Our starting design is a 74-residue minibinder that lays its second helix against a YgiT-type zinc finger protein from Pseudomonas, with its first and third helices adding contacts at the edges.

The binder begins as: GYNFSKKFKKILKELFPEWIKKNNYTPKSEGEREEAVKDFLNELMYAAHKNGLAEEYKDKYKDIKKEVIRLFLQ

The target sequence, possibly one domain of the protein, is: MSCLVCAGVAERIQCLGPWEERDCPACGRYRVADALVLTLMEQGQIFDVSKTRIWLASKRKKEAIPAIEIHEALLVL

Predicted complex (target, then binder):
């Protein structure tokens, strides 16, 4: 399974609710909203890897499994 | 339709067999195929960006998705 942030090999973790969850060796464990994943695919947009990793690390100070909502995406334009 | 650039066709032809082998893909259900299509499209999208083809991917997304679905059904 591929990481949604960096496209590297990641473990898919079964997650209840409207989330895609991954545990990526490079990006860590995270969730992404299903609606965000679909939007990125339809618009041909990808996460900015460095900025997203920094954001995830910051969120982990308060949440063990940070979740990226549609308004929080840091994208390559 | 399926008028992809030569460079994009090459990426697709190389990436799809690699993905099948890496994931040991054996189709079991329509739901599992749909998830496989999404996973492959994610990798293809990143490969397109790395190769300067982001605009082609965006502009031709509907046709790219149809071709990817066709590859998984063959």
């Amino acid at each position: 399974m591929s990481c949604l942030v960096c496209a590297g090999v990641a473990e898919r973790i079964q997650c209840l609710g409207p989330w895609e969850e991954r545990d990526c060796p490079a990006c860590g464990r995270y969730r992404v909203a299903d609606a965000l994943v679909l939007t990125l695919m339809e618009q041909g947009q990808i996460f900015d890897v460095s900025k997203t990793r920094i954001w995830l690390a910051s969120k982990r100070k308060k949440e063990a499994i940070p979740a990226i909502e549609i308004h929080e995406a840091l994208l390559v334009l | 339709g399926y008028n992809f650039s030569k460079k994009f066709k090459k990426i697709l032809k190389e990436l799809f067999p690699e993905w099948i082998k890496k994931n040991n893909y054996t189709p079991k259900s329509e739901g599992e195929r749909e998830e496989a299509v999404k996973d492959f499209l994610n990798e293809l999208m990143y490969a397109a960006h790395k190769n300067g083809l982001a605009e082609e991917y965006k502009d031709k997304y509907k046709d790219i998705k149809k071709e990817v679905i066709r590859l998984f059904l063959q």

Every structure and binding effect here is a model prediction, and experiments might show something different.

On the second helix, binder D39, N42 and E43 meet the target's opening strand, M1 to C3, while binder E35 forms a salt bridge with target R12. Binder Y46 reaches between two target loops, one running from L4 and the other around I46. Binder M45 and H49, with Y57 and Y61 from the third helix, cover the target's stretch from M41 to I46. All substitutions are in the binder, and each mutant is built on and compared with the best design so far, the current lead.

We begin with D39E+E43M+Y46R, and predicted affinity is far lower. Originally, D39 hydrogen-bonds to target S2, E43 rests against that serine, and Y46 hydrogen-bonds to the backbone of target L4, V5 and F47. The mutant cannot be placed on the target with confidence, so we have no new contacts to read and cannot single out a cause.

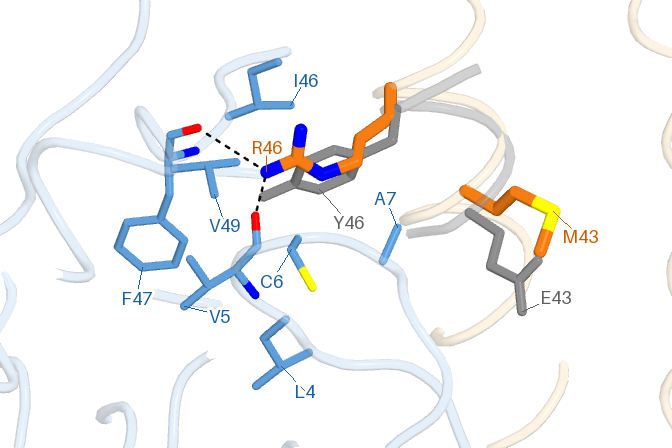
Y46R and E43M near target L4 to A7, I46 and F47, with old side chains gray, new ones orange and target residues blue. Here and below, any dashes link polar atoms that lie close in one sampled model; the discussion ignores those that don't recur across predictions.

E35K on its own gives a large predicted loss. The glutamate pairs with target R12, despite lying near the negative target E20, whereas the lysine sets one positive charge beside another. Binder N42 also loses its hydrogen bonds to target S2 and C3, so the repulsion may unsettle the helix further along.

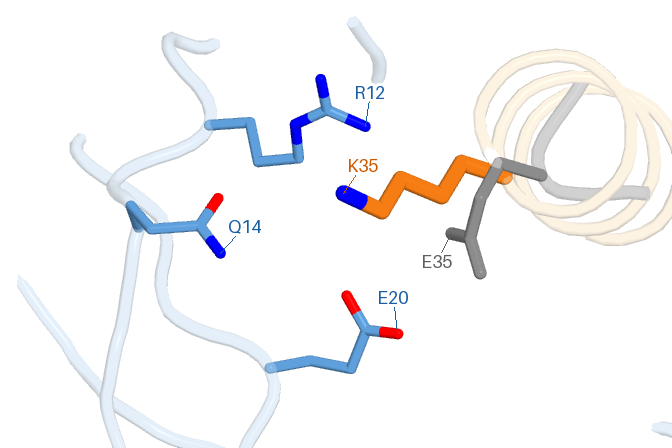
E35K with target R12, Q14 and E20.

With E35K+E43T+Y61Q, predicted binding is reduced. K35 again faces target R12. T43 now hydrogen-bonds to target S2, and Q61 gives up the tyrosine's contact with target M41 while bonding to the backbone of target E42. The loss is smaller than with E35K alone, so these additions may compensate in part, though we cannot separate them.

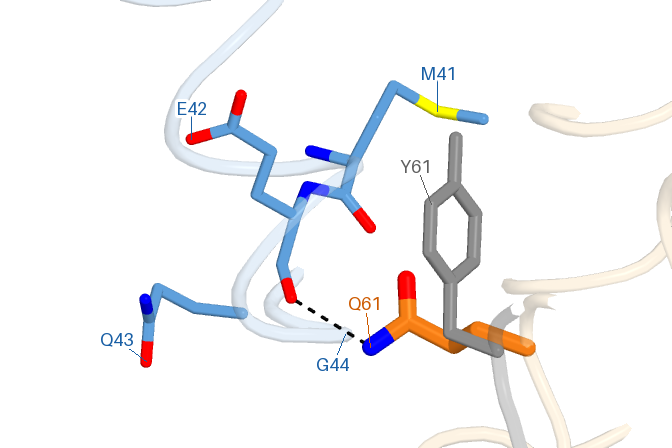
Y61Q with target M41 to G44.

For Y57W, predicted affinity is higher. The tyrosine simply lies against target G44. Tryptophan keeps that contact and adds a hydrogen bond to the backbone of target M41, presumably through its ring NH. Around it, binder L41 meets target M41, H49 reaches target V76, and K58 bonds to target Q43, although H49 loses its bond to target G44 and Y46 its contact with target C6. This end of the interface seems better seated, and the mutant becomes the current lead.

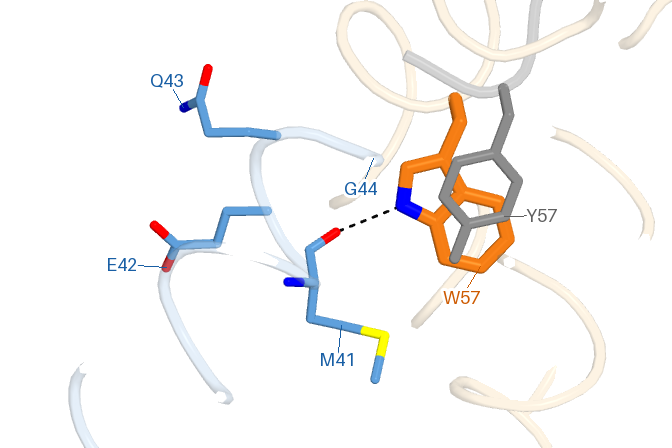
Y57W with target M41 to G44.

N23A+D39E+Y46K brings a large predicted loss. In the current lead, N23 only grazes target M1, but D39 bonds to target S2 and Y46 to the backbone of target L4 and V5. Once again, no reliable bound arrangement emerges. Both mutants that behave this way lengthen D39 and put a positive charge in place of Y46, which casts suspicion on that pair.

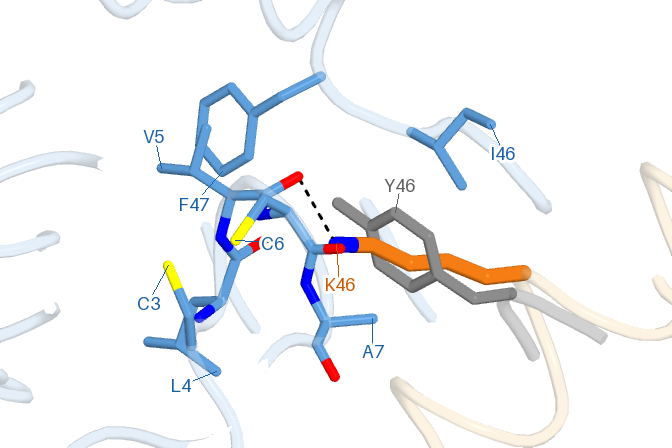
Y46K with target C3 to A7, I46 and F47.

E30K leaves predicted binding essentially unchanged. Neither side chain makes a lasting contact with the target, which probably explains why reversing this charge matters so little. We keep E30.

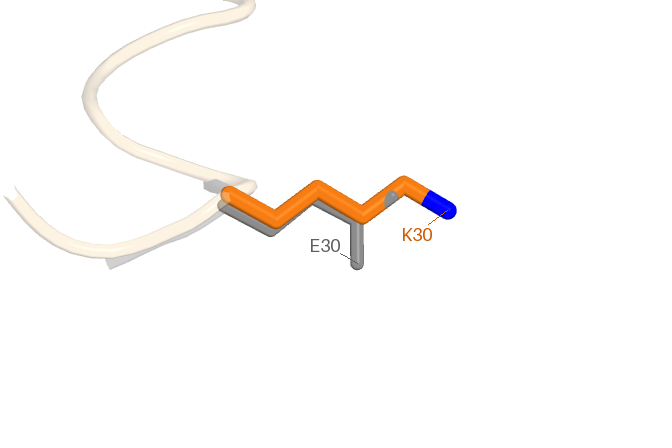
E30K, with no target residue near enough to draw.

Next is Y46L, for which predicted affinity is lower. Tyrosine offers a broad ring to target V5, A7 and I46, and a hydroxyl to the backbone of target L4 and V5. Leucine is shorter, has no polar tip, and touches only target A7. Binder D39 also loses its bonds to target S2, and new salt bridges from binder K38 and D39 do not make up the difference. Being hydrophobic is apparently not enough here.

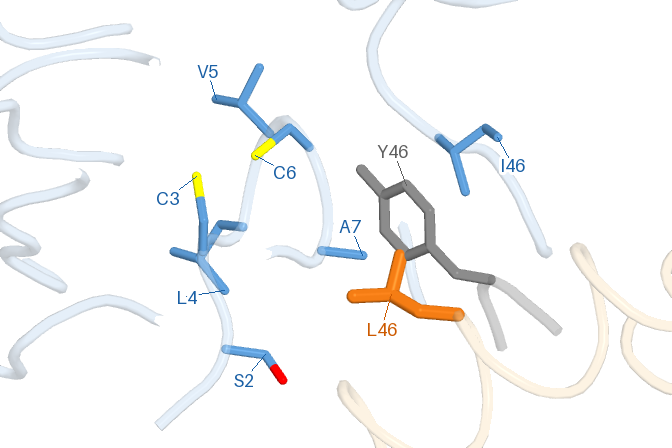
Y46L with target S2 to A7 and I46.

Predicted binding is sharply reduced by E35K+K38R+Y61W. R38 preserves the lysine's salt bridge to target E20, and W61 trades contact with target E42 for target G44 and a bond to the backbone of target M41. But K35 sits near target R12, binder N42 loses its bonds to target S2 and C3, and binder K58 lets go of target Q43. The resemblance to E35K alone makes that substitution the likeliest cause.

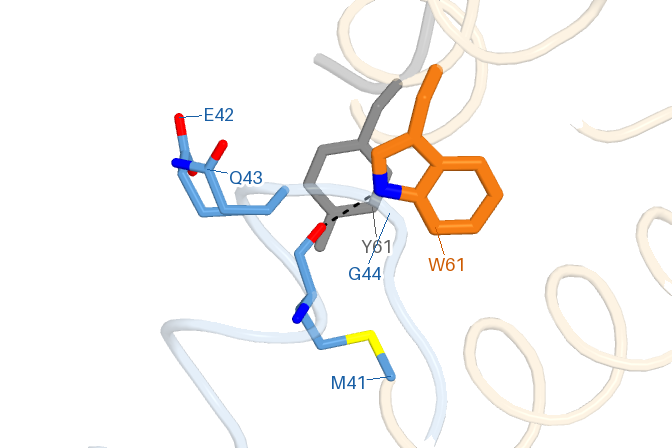
Y61W with target M41 to G44, the old binder overlaid on the new pose.

K38R+D39S+N42R also produces a large predicted loss. This time R38 misses target E20, and S39 merely brushes target M1, without the aspartate's bonds to target S2. R42 leaves target S2 and C3 to lie against target L4 and M41, taking over the E20 salt bridge but approaching the positive target R22. Binder Y46 slips off target V5 too. The new contacts seem a poor exchange for the hydrogen bonds along the strand.

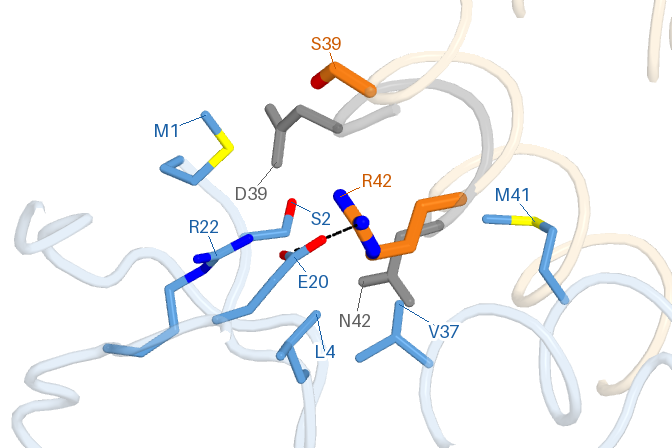
N42R and D39S with target M1, S2, L4, E20, R22, V37 and M41.

With Y61M, we see a predicted loss. The tyrosine spans target M41 and E42, while methionine touches only M41. Binder W57 picks up contact with target M41, but a broad ring probably covers this end of the target helix better than a thin, flexible chain.

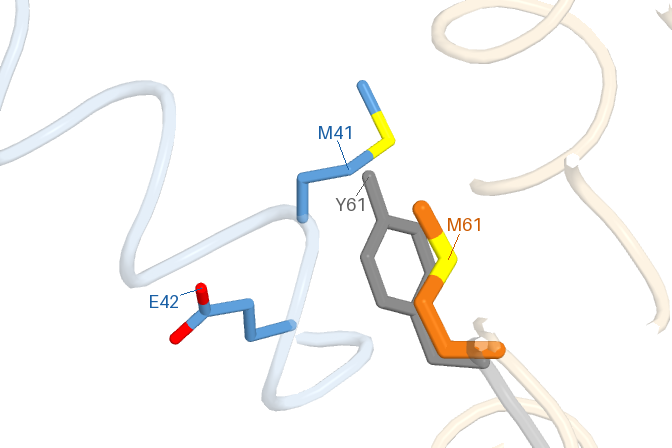
Y61M with target M41 and E42.

For K38L+L41A+K58A, predicted affinity is much lower. L38 finds hydrophobic partners in target V37 and L38 but cannot form the salt bridge with target E20. A41 hardly reaches target M41, which the leucine rests against, and A58 loses the hydrogen bond to target Q43. Each substitution removes something, and the cost may well be shared.

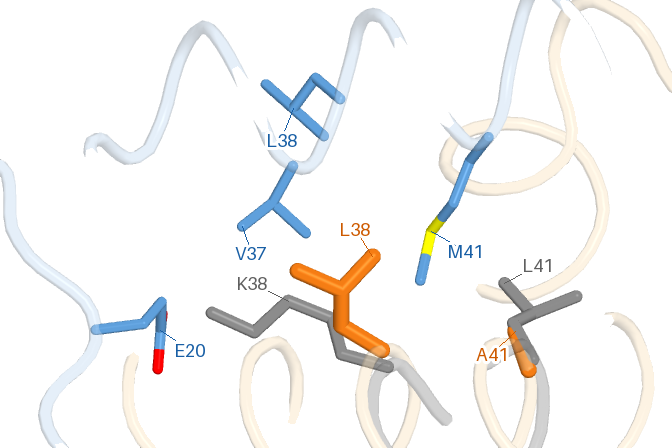
K38L and L41A with target E20, V37, L38 and M41.

M45R+A48M+K60N gives a predicted gain. M45 lies against target M41 and G44. Arginine keeps both, extends to target L40, and hydrogen-bonds to the backbone of target Q45, so its long stem does the methionine's job while its tip adds a polar contact. Binder W57 also settles against target M41. Positions 48 and 60 have no persistent target contact before or after, making R45 the natural explanation, though it is not tested alone. All three substitutions pass into the current lead.

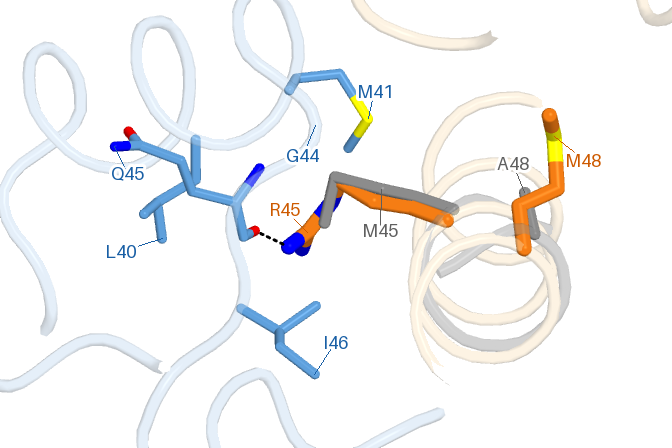
M45R and A48M with target L40, M41 and G44 to I46.

After R45K, predicted affinity is about the same. Lysine keeps the bond to the backbone of target Q45 and the contacts with target M41 and G44, exchanging target L40 for Q45 and I46. Either long chain with a hydrogen-bond donor at its end seems to serve. R45 stays.

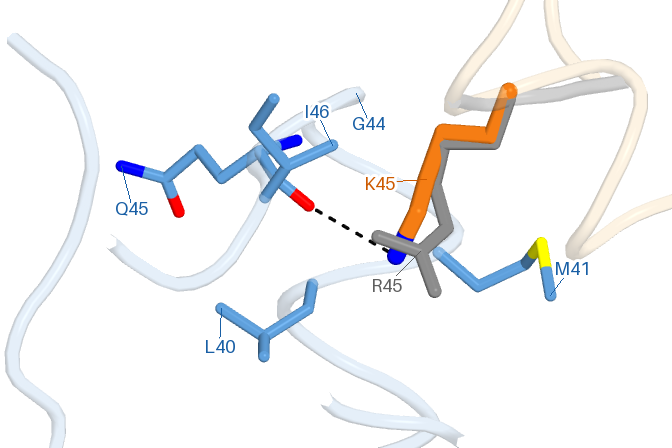
R45K with target L40, M41 and G44 to I46.

With D39W+H49F+W57N, predicted binding is greatly reduced. F49 touches target I46 and V76 just as the histidine does. W39, however, leans on target M1 and S2 without the aspartate's hydrogen bonds, and N57 retains only target G44, losing both the contact and the bond with target M41. Binder L41 leaves that methionine as well. The contacts point toward positions 39 and 57.

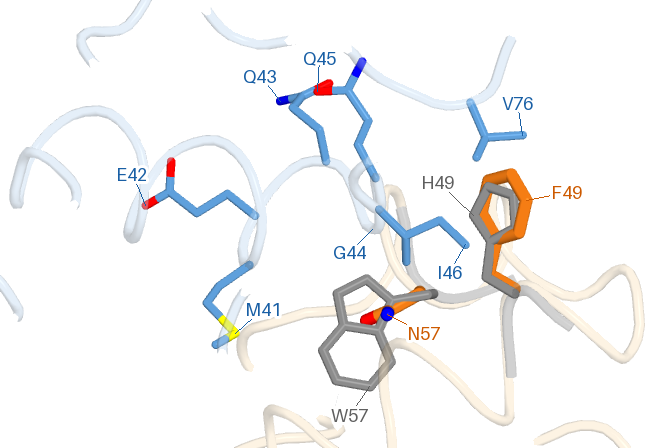
H49F and W57N with target M41 to I46 and V76.

The reversion W57Y leaves predicted binding roughly unchanged. Tyrosine gives up packing against target M41 but stays on target G44, and now it too bonds to the M41 backbone, which it does not do in the starting design. That suggests the hydrogen bond matters more than which ring supplies it. The current lead keeps W57.

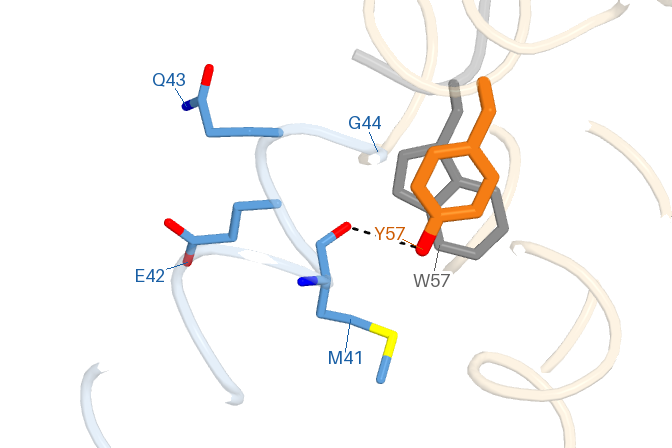
W57Y with target M41 to G44.

Predicted affinity is lower for E35D+N42Y+E43R. D35 maintains the salt bridge with target R12, and R43 touches target A7 as well as S2. Y42 abandons the asparagine's bonds to target S2 and C3, instead meeting target L4, V37 and M41 and bonding to target E20. Meanwhile, binder Y46 loses its bonds to target L4 and V5. As with arginine, a bulky residue at 42 may be disturbing its neighbor's fit.

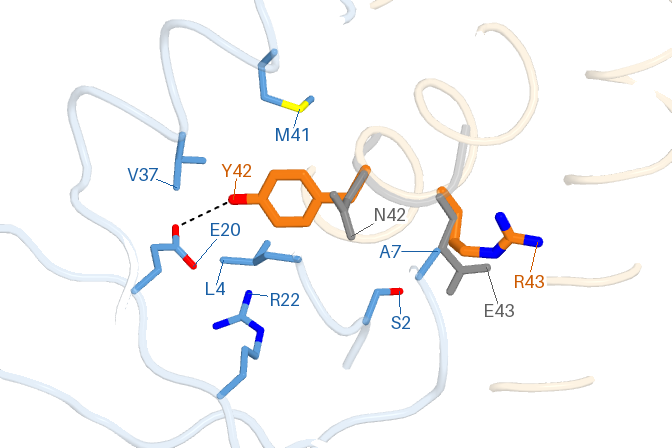
N42Y and E43R with target S2, L4, A7, E20, R22, V37 and M41.

G31A makes no appreciable difference to predicted binding. Alanine generally suits a helix better than glycine, but neither holds a contact with the target here, and we keep G31.

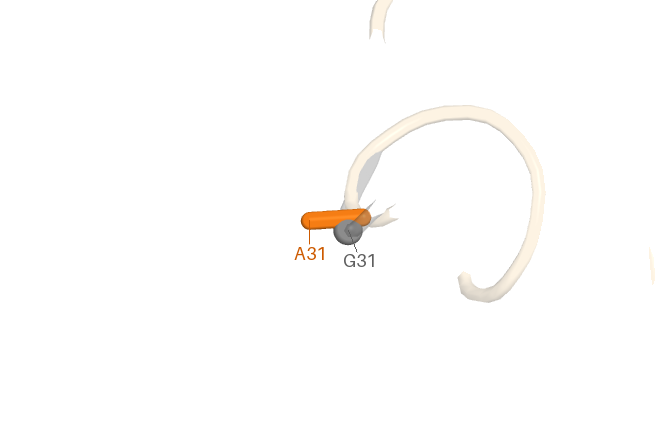
G31A, with no target residue within drawing range.

D39W+E43D+Y46L results in a large predicted loss. W39 spreads over target M1, L4, E20 and V37 but no longer bonds to target S2. D43 does bond to that serine, yet binder N42 loses hold of target S2 and C3. L46 touches target A7 and I46 with none of the tyrosine's backbone bonds. Y46L is already unfavorable alone, and the disrupted strand contacts plausibly deepen the loss.

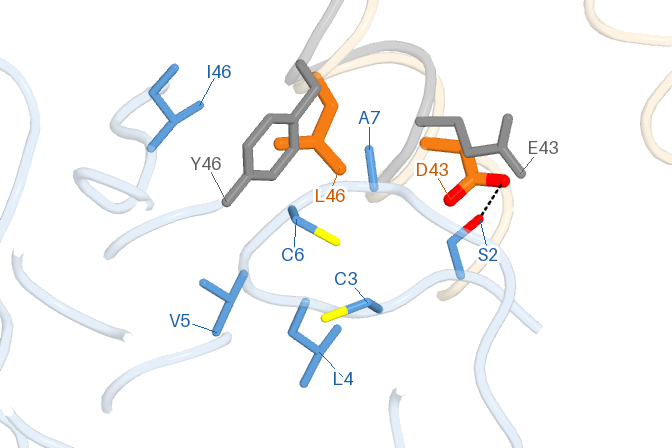
Y46L and E43D with target S2 to A7 and I46.

The best design overall therefore carries M45R+A48M+Y57W+K60N. Its predicted affinity is far higher than that of the starting design, and its interface is modelled with confidence.

Its sequence is: GYNFSKKFKKILKELFPEWIKKNNYTPKSEGEREEAVKDFLNELRYAMHKNGLAEEWKDNYKDIKKEVIRLFLQ

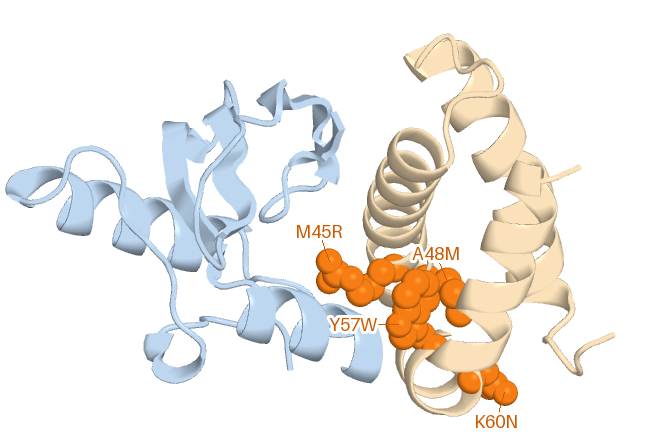
The whole final complex, with the target pale blue, the binder pale orange and side chains that differ from the start as orange spheres.

So what does this target want from a binder? The predictions favor polar side chains that reach its exposed backbone. Binder D39 and N42 are short and bond to the strand at target S2 and C3, while Y46 combines ring packing with bonds to the loops at target L4, V5 and F47. Around target M41 and G44, they favor arginine or lysine at binder position 45, tryptophan or tyrosine at 57, and tyrosine at 61. An acidic residue at binder 35 complements target R12. Binder K38, L41 and K58, facing target E20, M41 and Q43, look worth keeping, although they are only changed in combination.

The predictions disfavor lysine beside target R12, leucine in place of binder Y46, and methionine in place of binder Y61. On the evidence of combined substitutions, they also disfavor replacing the compact polar residues at binder 39 and 42 with bulkier ones, even when that creates fresh contacts.